A leucine at the end of a helix offered both its side chain and its backbone to a binding partner. It belonged to the target, a predicted NTP-binding protein from Bordetella that contains a STAS domain.

Target sequence: MVRFHTLRLDGELNIYRAQDTRQQLLRTVAGLASQPEPQALDIDLSGVSEIDTSGVQLLLATMRYAQSQGMDTRLVRHSVAVVEAMTLLGLDGYLSNTPQGKAAVQTQAPRPSADF

Starting minibinder, 74 residues: SFSLFFFFKFFDPEIFLLTKKNAKKAFKKKGNLEEFIEKETKLYESDPKKREFLKKNGVDDPKKTLEEIFKDVD

A model of the two together, with the target as the first chain:
């Protein structure tokens, strides 16, 4: 049985807030990784109003850490700011379910619910 | 020390290298390096707190710092 968790990030993901945001993300992943059931993590980016390269790097570092703990991760509901930053860096493949410049015809498909 | 790219050079060098490699590839394909540097520089200069944070960490000129990181692109 896999449990799905959504962590929503809001506001600015930039170098100014990187330390605080990093602590939040690491704490969340560590808490999920300590649970006996397998966990999956969606990082909801719909509230991200500003992001710089440090914010993008922090998201990727978080995904890598979660994967090292056996946890599936993905970025979902990305804002325009996130799309623009990831595209400039050639990293838009991490946003594969929401094409740039179009309404999402297909939200990132919900993982099959490990309902029970 | 903290900078846009330098922050992760010391904290997570694999992610730093990954993002640098992908950015170099995108810049080469689309010629958008100057657009990236302008966007990142404006983000750093748009807020006195960001400017102060960079100065505390030894980054006086974020545009020049970014240019040096990507100096060997093309």
């Amino acid at each position: 049985m896999v449990r799905f968790h959504t962590l929503r990030l809001d506001g600015e993901l930039n170098i100014y807030r990187a330390q605080d945001t990093r602590q939040q993300l690491l704490r969340t992943v560590a808490g999920l990784a300590s649970q006996p059931e397998p966990q999956a993590l969606d990082i909801d980016l719909s509230g991200v109003s500003e992001i710089d390269t440090s914010g993008v790097q922090l998201l990727l570092a978080t995904m890598r850490y979660a994967q090292s703990q056996g946890m599936d991760t993905r970025l979902v509901r990305h804002s325009v700011a996130v799309v623009e930053a990831m595209t400039l860096l050639g990293l838009d493949g991490y946003l594969s379910n929401t094409p740039q410049g179009k309404a999402a015809v297909q939200t990132q498909a919900p993982r099959p619910s490990a309902d029970f | 020390s903290f900078s846009l790219f330098f922050f992760f050079k010391f904290f997570d060098p694999e992610i730093f290298l990954l993002t640098k490699k992908n950015a170099k590839k995108a810049f080469k394909k689309k010629g958008n390096l100057e657009e990236f540097i302008e966007k990142e520089t404006k983000l750093y200069e748009s807020d006195p707190k960001k400017r102060e944070f960079l100065k505390k960490n030894g980054v006086d000129d974020p545009k020049k710092t970014l240019e040096e990181i990507f100096k060997d692109v093309d």

All structures here were modelled, and every verdict on binding was a prediction from the computed interface rather than a measurement.

That leucine, target Leu89, lay against the binder's second and third helices. The second also ran past target Gln57, Arg64 and Leu91, the third crossed target Asp52 and Thr53, and the first and fourth reached target Ile15.

The first step, A23V, was computed to be strongly unfavorable. Binder Ala23, in helix 2, had rested on target Leu89 and shared a backbone hydrogen bond with it; the valine variant could not be placed reliably. Such a close backbone approach probably left little room for a branched side chain.

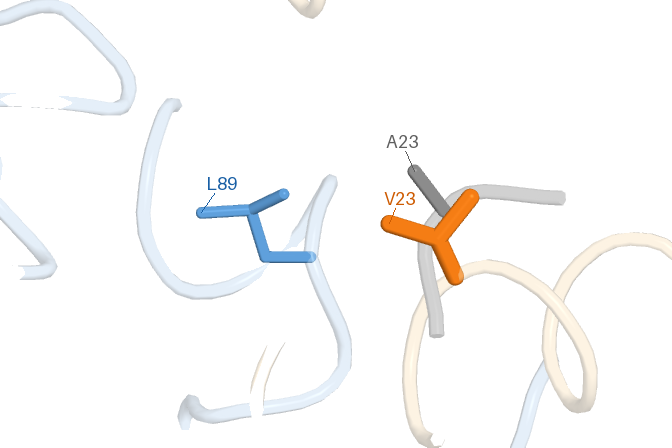
A23V beside target Leu89, with the old side chain gray, the new one orange and target residues blue. Each close-up shows one of several predicted models, with close polar atoms joined by dashes; the text counts only contacts that most of the models share.

A23Q with L43H underperformed badly in silico. Besides the alanine, this replaced binder Leu43, which had lain against target Glu50 and Asp52 from helix 3. No dependable complex emerged. Crowding at position 23 was again plausible, but either substitution could have been responsible.

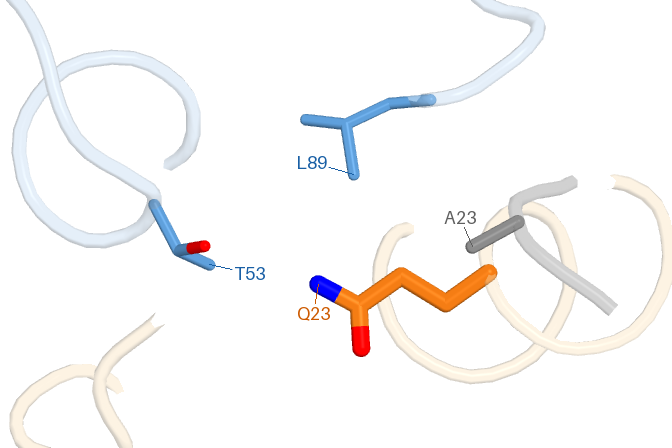
A23Q with target Thr53 and Leu89.

Next, I15W and F16H were predicted to weaken binding greatly. In helix 2, binder Ile15 had nestled among target Gln57, Leu60, Ala61 and Arg64, while binder Phe16 only grazed that glutamine. Tryptophan may have been too large for the niche, though the paired change and an uncertain pose left this unproven.

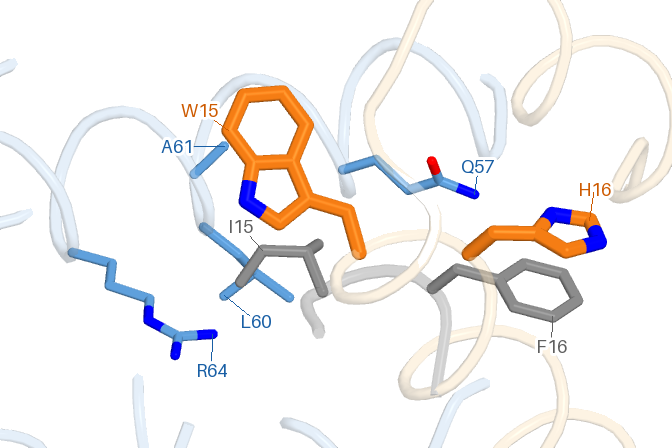
I15W and F16H near target Gln57, Leu60, Ala61 and Arg64.

With F27Y and L43S, the modelled interface deteriorated. Binder Phe27, in helix 2, had scarcely reached target Leu88, so the likelier cost was shrinking binder Leu43 to a serine too short to cover target Glu50 and Asp52. There was no reliable pose to confirm it.

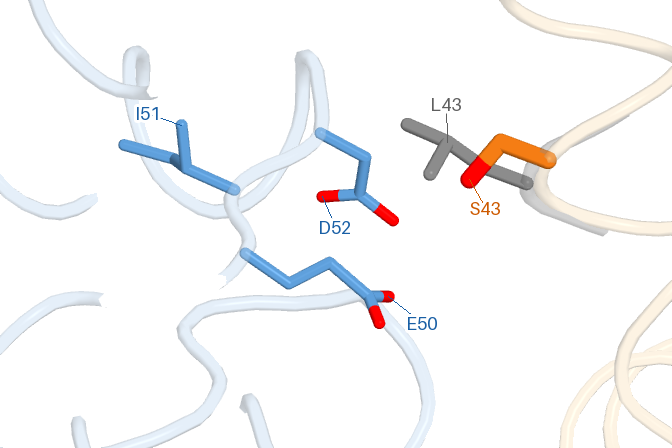
L43S overlaid on the earlier pose, by target Glu50, Ile51 and Asp52.

E40Y alone was predicted to be damaging. Binder Glu40, in helix 3, had touched target Asp52 and hydrogen-bonded to both the backbone and side chain of target Thr53. A carboxylate can accept hydrogen bonds from neighboring donors at once, which the bulky tyrosine presumably could not reproduce. The variant's placement was uncertain.

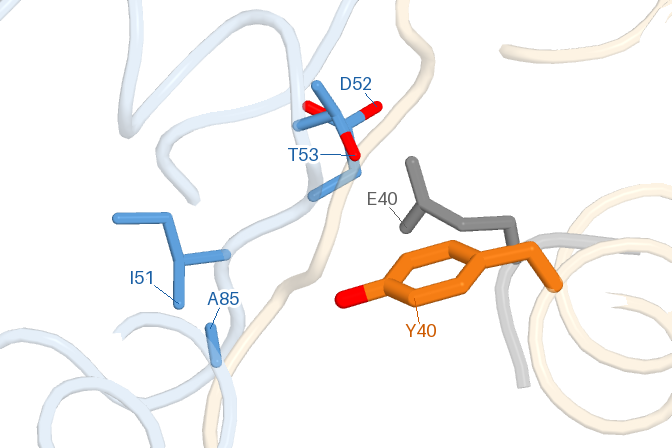
E40Y overlaid on the earlier pose, among target Ile51, Asp52, Thr53 and Ala85.

T19N underperformed by a wide margin in silico. Binder Thr19, in helix 2, had hydrogen-bonded to target Gln57 and leaned on target Leu91. Asparagine also makes hydrogen bonds, yet gave no convincing complex, suggesting that threonine's branched shape or methyl group mattered more than its polarity.

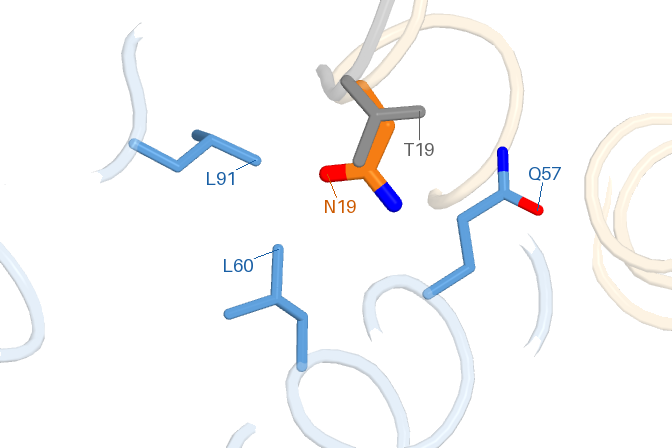
T19N overlaid on the earlier pose, near target Gln57, Leu60 and Leu91.

The pair F7L and E40L was computed to be highly unfavorable. Binder Phe7, in helix 1, had met target Ile15, and a leucine side chain at position 40 could form no hydrogen bonds to target Thr53. Either change might explain the failure to find a settled pose.

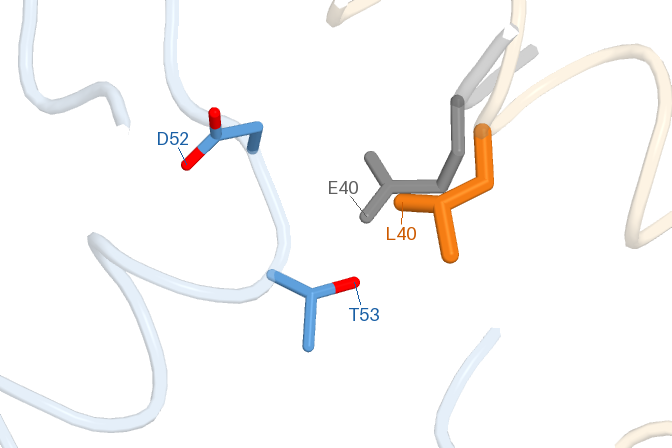
E40L overlaid on the earlier pose, beside target Asp52 and Thr53.

After E35D and E40H, the modelled interface deteriorated sharply. Binder Glu35, in helix 3, had merely brushed target Leu88, so suspicion fell on losing binder Glu40's hydrogen bonds. Like the other replacements of Glu40, this one yielded no trustworthy complex.

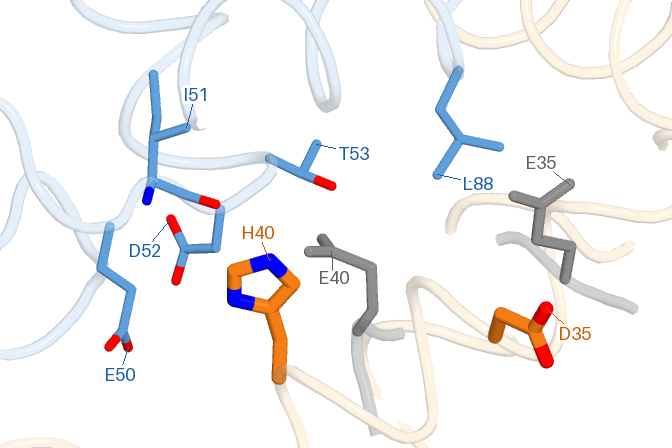
E40H and E35D with target Glu50, Asp52, Thr53 and Leu88.

T19V with Y44L outperformed the starting design in silico and became the working design. Binder Val19 gave up the hydrogen bond to target Gln57 and lay against target Leu89 and Leu91. Valine keeps threonine's shape without the hydroxyl, which plausibly suited these leucines. In helix 3, binder Leu44 lost the tyrosine's contact with target Ile15. The binder also shifted, bringing its Phe10 onto target Ile15 and Ala18 and breaking its Lys39 salt bridge to target Glu84. Neither substitution could be credited alone.

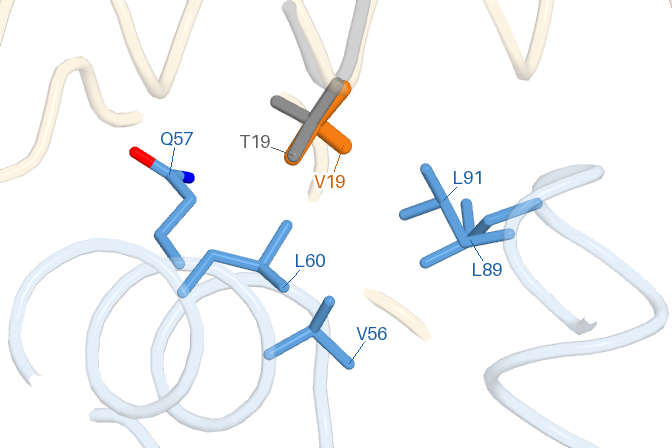
T19V among target Val56, Gln57, Leu60, Leu89 and Leu91.

On that background, F10M and N22D were predicted to be severely damaging. Binder Phe10, in helix 1, had spanned target Ile15, Ala18, Gln57 and Leu58, and binder Asn22, in helix 2, had touched target Leu91. The pose became unreliable, perhaps through losing the broad ring or placing a charge beside a leucine.

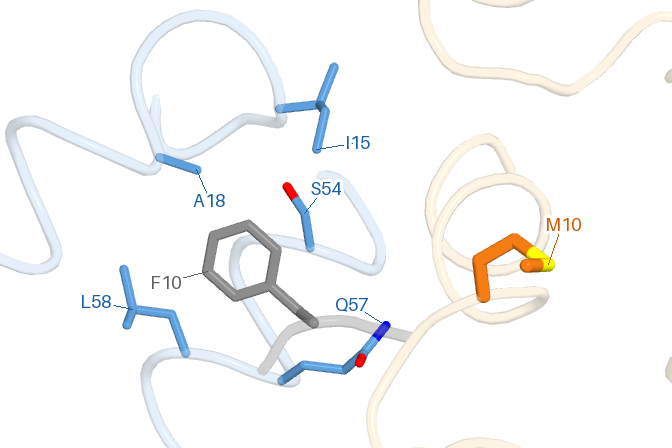
F10M overlaid on the earlier pose, by target Ile15, Ala18, Gln57 and Leu58.

With F5H and F11D, both in helix 1, the modelled interface improved, and both were carried forward. Binder Phe5 had contacted target Ile15, Asp52 and Thr53, whereas histidine found no lasting partner. Binder Asp11 exchanged phenylalanine's packing against target Arg22, Leu58 and Ala61 for a salt bridge to that arginine. The binder moved, returning its Phe36 to target Leu89, so the gain may have come partly from repositioning.

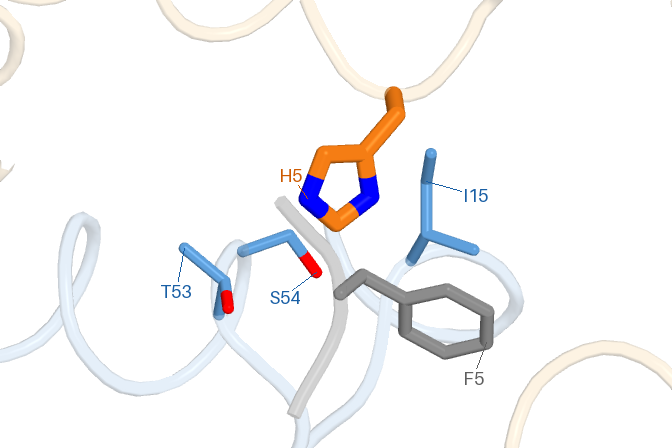
F5H near target Ile15, Thr53 and Ser54, with the old binder overlaid on the new pose.

L43M and K50E were predicted to weaken binding. Binder Met43 did not hold leucine's place against target Glu50 and Asp52. Binder Lys50, in helix 4, had formed salt bridges with target Glu12 and Glu50; glutamate instead hydrogen-bonded to target Tyr16 in a shifted pose. Reversing the charge beside an acidic patch probably contributed.

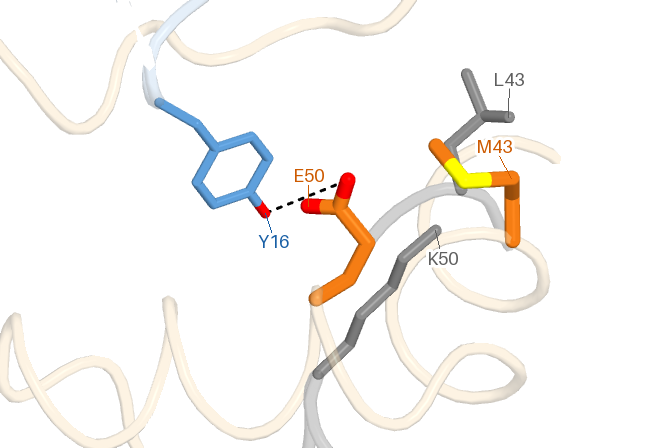
K50E and L43M with target Tyr16, the old binder overlaid on the new pose.

F8P with K50F underperformed heavily in silico. Binder Phe8 had covered target Ala18, Ser54 and Leu58; proline lost those contacts and may have distorted helix 1. Binder Phe50 reached target Ile15 and Tyr16 but could form no salt bridges. As the binder moved, its Ala23 lost the backbone bond to target Leu89.

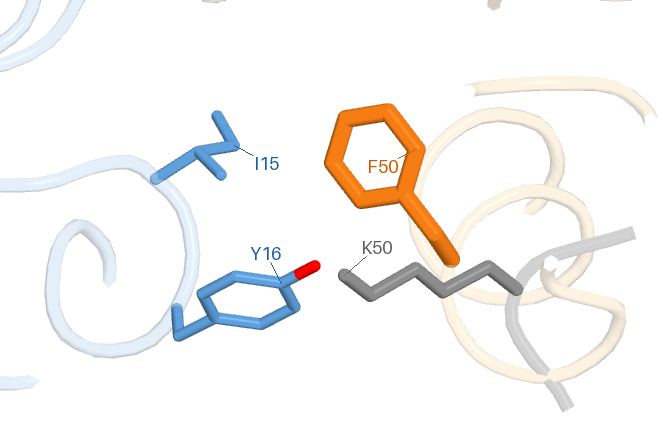
K50F by target Ile15 and Tyr16, with the old binder overlaid on the new pose.

L4V and F8H, in helix 1, were computed to be very unfavorable. Binder residue 4 moved from target Ile15 to target Thr53, binder His8 made no persistent contact, and the backbone bond to target Leu89 disappeared. Both replacements of binder Phe8 hinted at a need for a large nonpolar ring, although neither was tested alone.

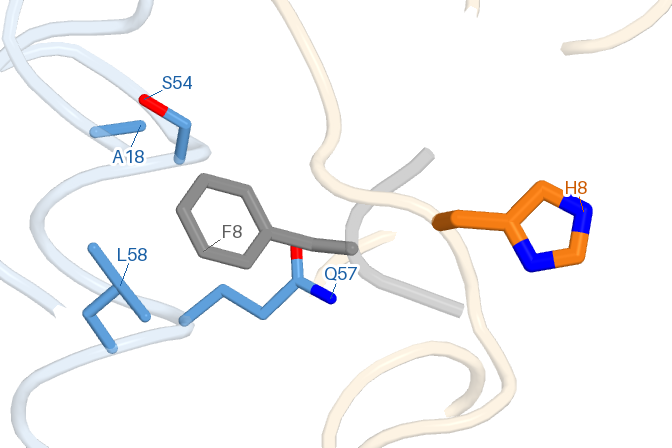
F8H with target Ala18, Ser54, Gln57 and Leu58.

N22K by itself was predicted to weaken binding substantially. Binder Lys22 kept asparagine's contact with target Leu91 and added target Leu89, but binder Val19 left Leu91 and binder Ala23 lost its backbone bond. The longer side chain seemed to gain contact at its neighbors' expense.

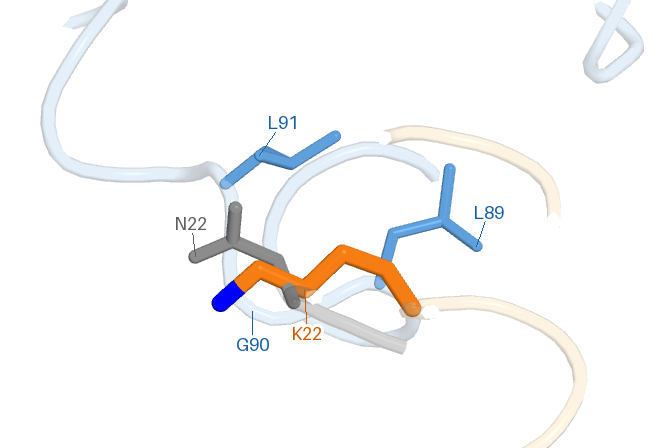
N22K beside target Leu89, Gly90 and Leu91.

Under L43K, the modelled interface deteriorated markedly. Lysine might have been expected to pair with target Glu50 or Asp52, yet it engaged neither steadily, and binder Ala23 and Phe36 lost interactions with target Leu89. Leucine's fit apparently mattered more here than complementary charge.

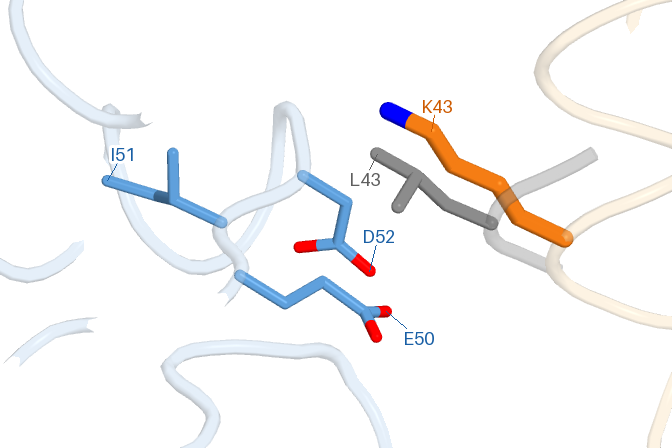
L43K near target Glu50, Ile51 and Asp52.

H5F with N22K was predicted to be highly damaging. The restored binder Phe5 only skimmed target Thr53 in a shifted pose. Binder Lys22 again lay on target Leu89 and Leu91, with the same losses at binder Val19 and Ala23, so the lysine was probably sufficient to explain the result.

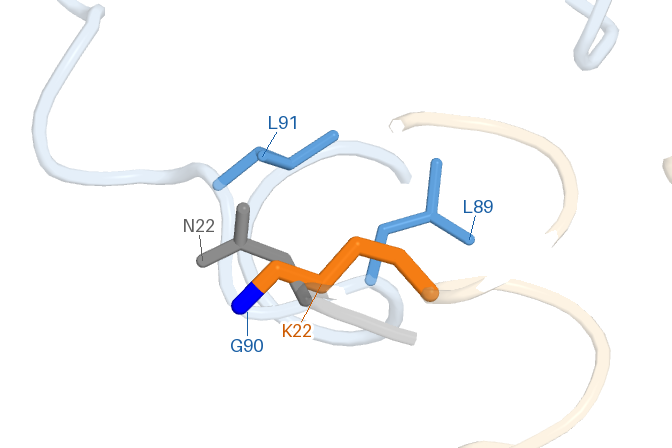
N22K with target Leu89, Gly90 and Leu91.

D11F was predicted to be advantageous and was kept. Binder Phe11 replaced the salt bridge to target Arg22 with packing against it, and binder Phe8 gained contact with target Gln57. An aromatic ring can lie along an arginine without the desolvation cost of a carboxylate, which may explain the preference. The reversal also indicated that F5H had supplied the earlier gain from F5H and F11D.

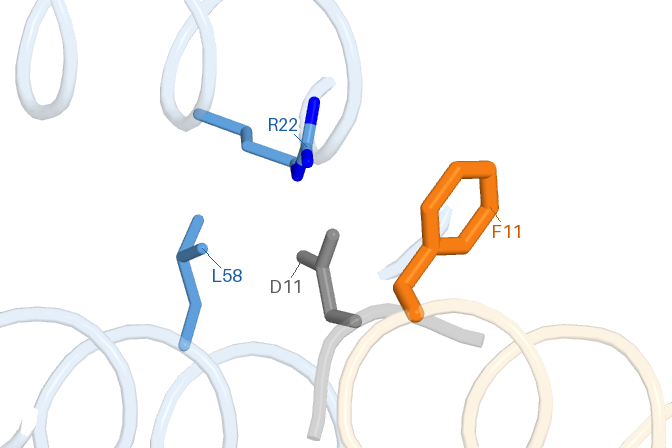
D11F beside target Arg22 and Leu58.

That step produced the best design, which carried F5H, T19V and Y44L and far outperformed the start in silico, with a confidently modelled interface.

Final sequence: SFSLHFFFKFFDPEIFLLVKKNAKKAFKKKGNLEEFIEKETKLLESDPKKREFLKKNGVDDPKKTLEEIFKDVD

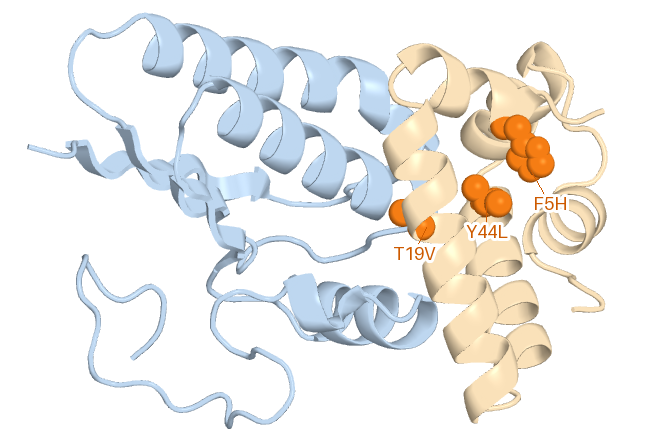
The final complex, with the target pale blue, the binder pale orange and side chains differing from the start as orange spheres.

Overall, the predictions favored a close fit around target Leu89 and Leu91: a tiny alanine at binder position 23 to allow the backbone bond, a compact branched residue at 19, and asparagine rather than a charged residue at 22. Around target Glu50 to Thr53, they favored a hydrogen-bonding glutamate at binder position 40, leucine at 43 and a positive lysine at 50. Binder Phe8, Phe11 and Ile15 supplied nonpolar packing, while position 5 fared better as histidine, for reasons its own contacts did not explain. The changes to avoid, some inferred only from paired substitutions, were added bulk at binder positions 15 and 23, loss of the phenyl ring at 8 or the carboxylate at 40, and trading packing at 11 or 43 for a charge simply because an opposite charge lay nearby.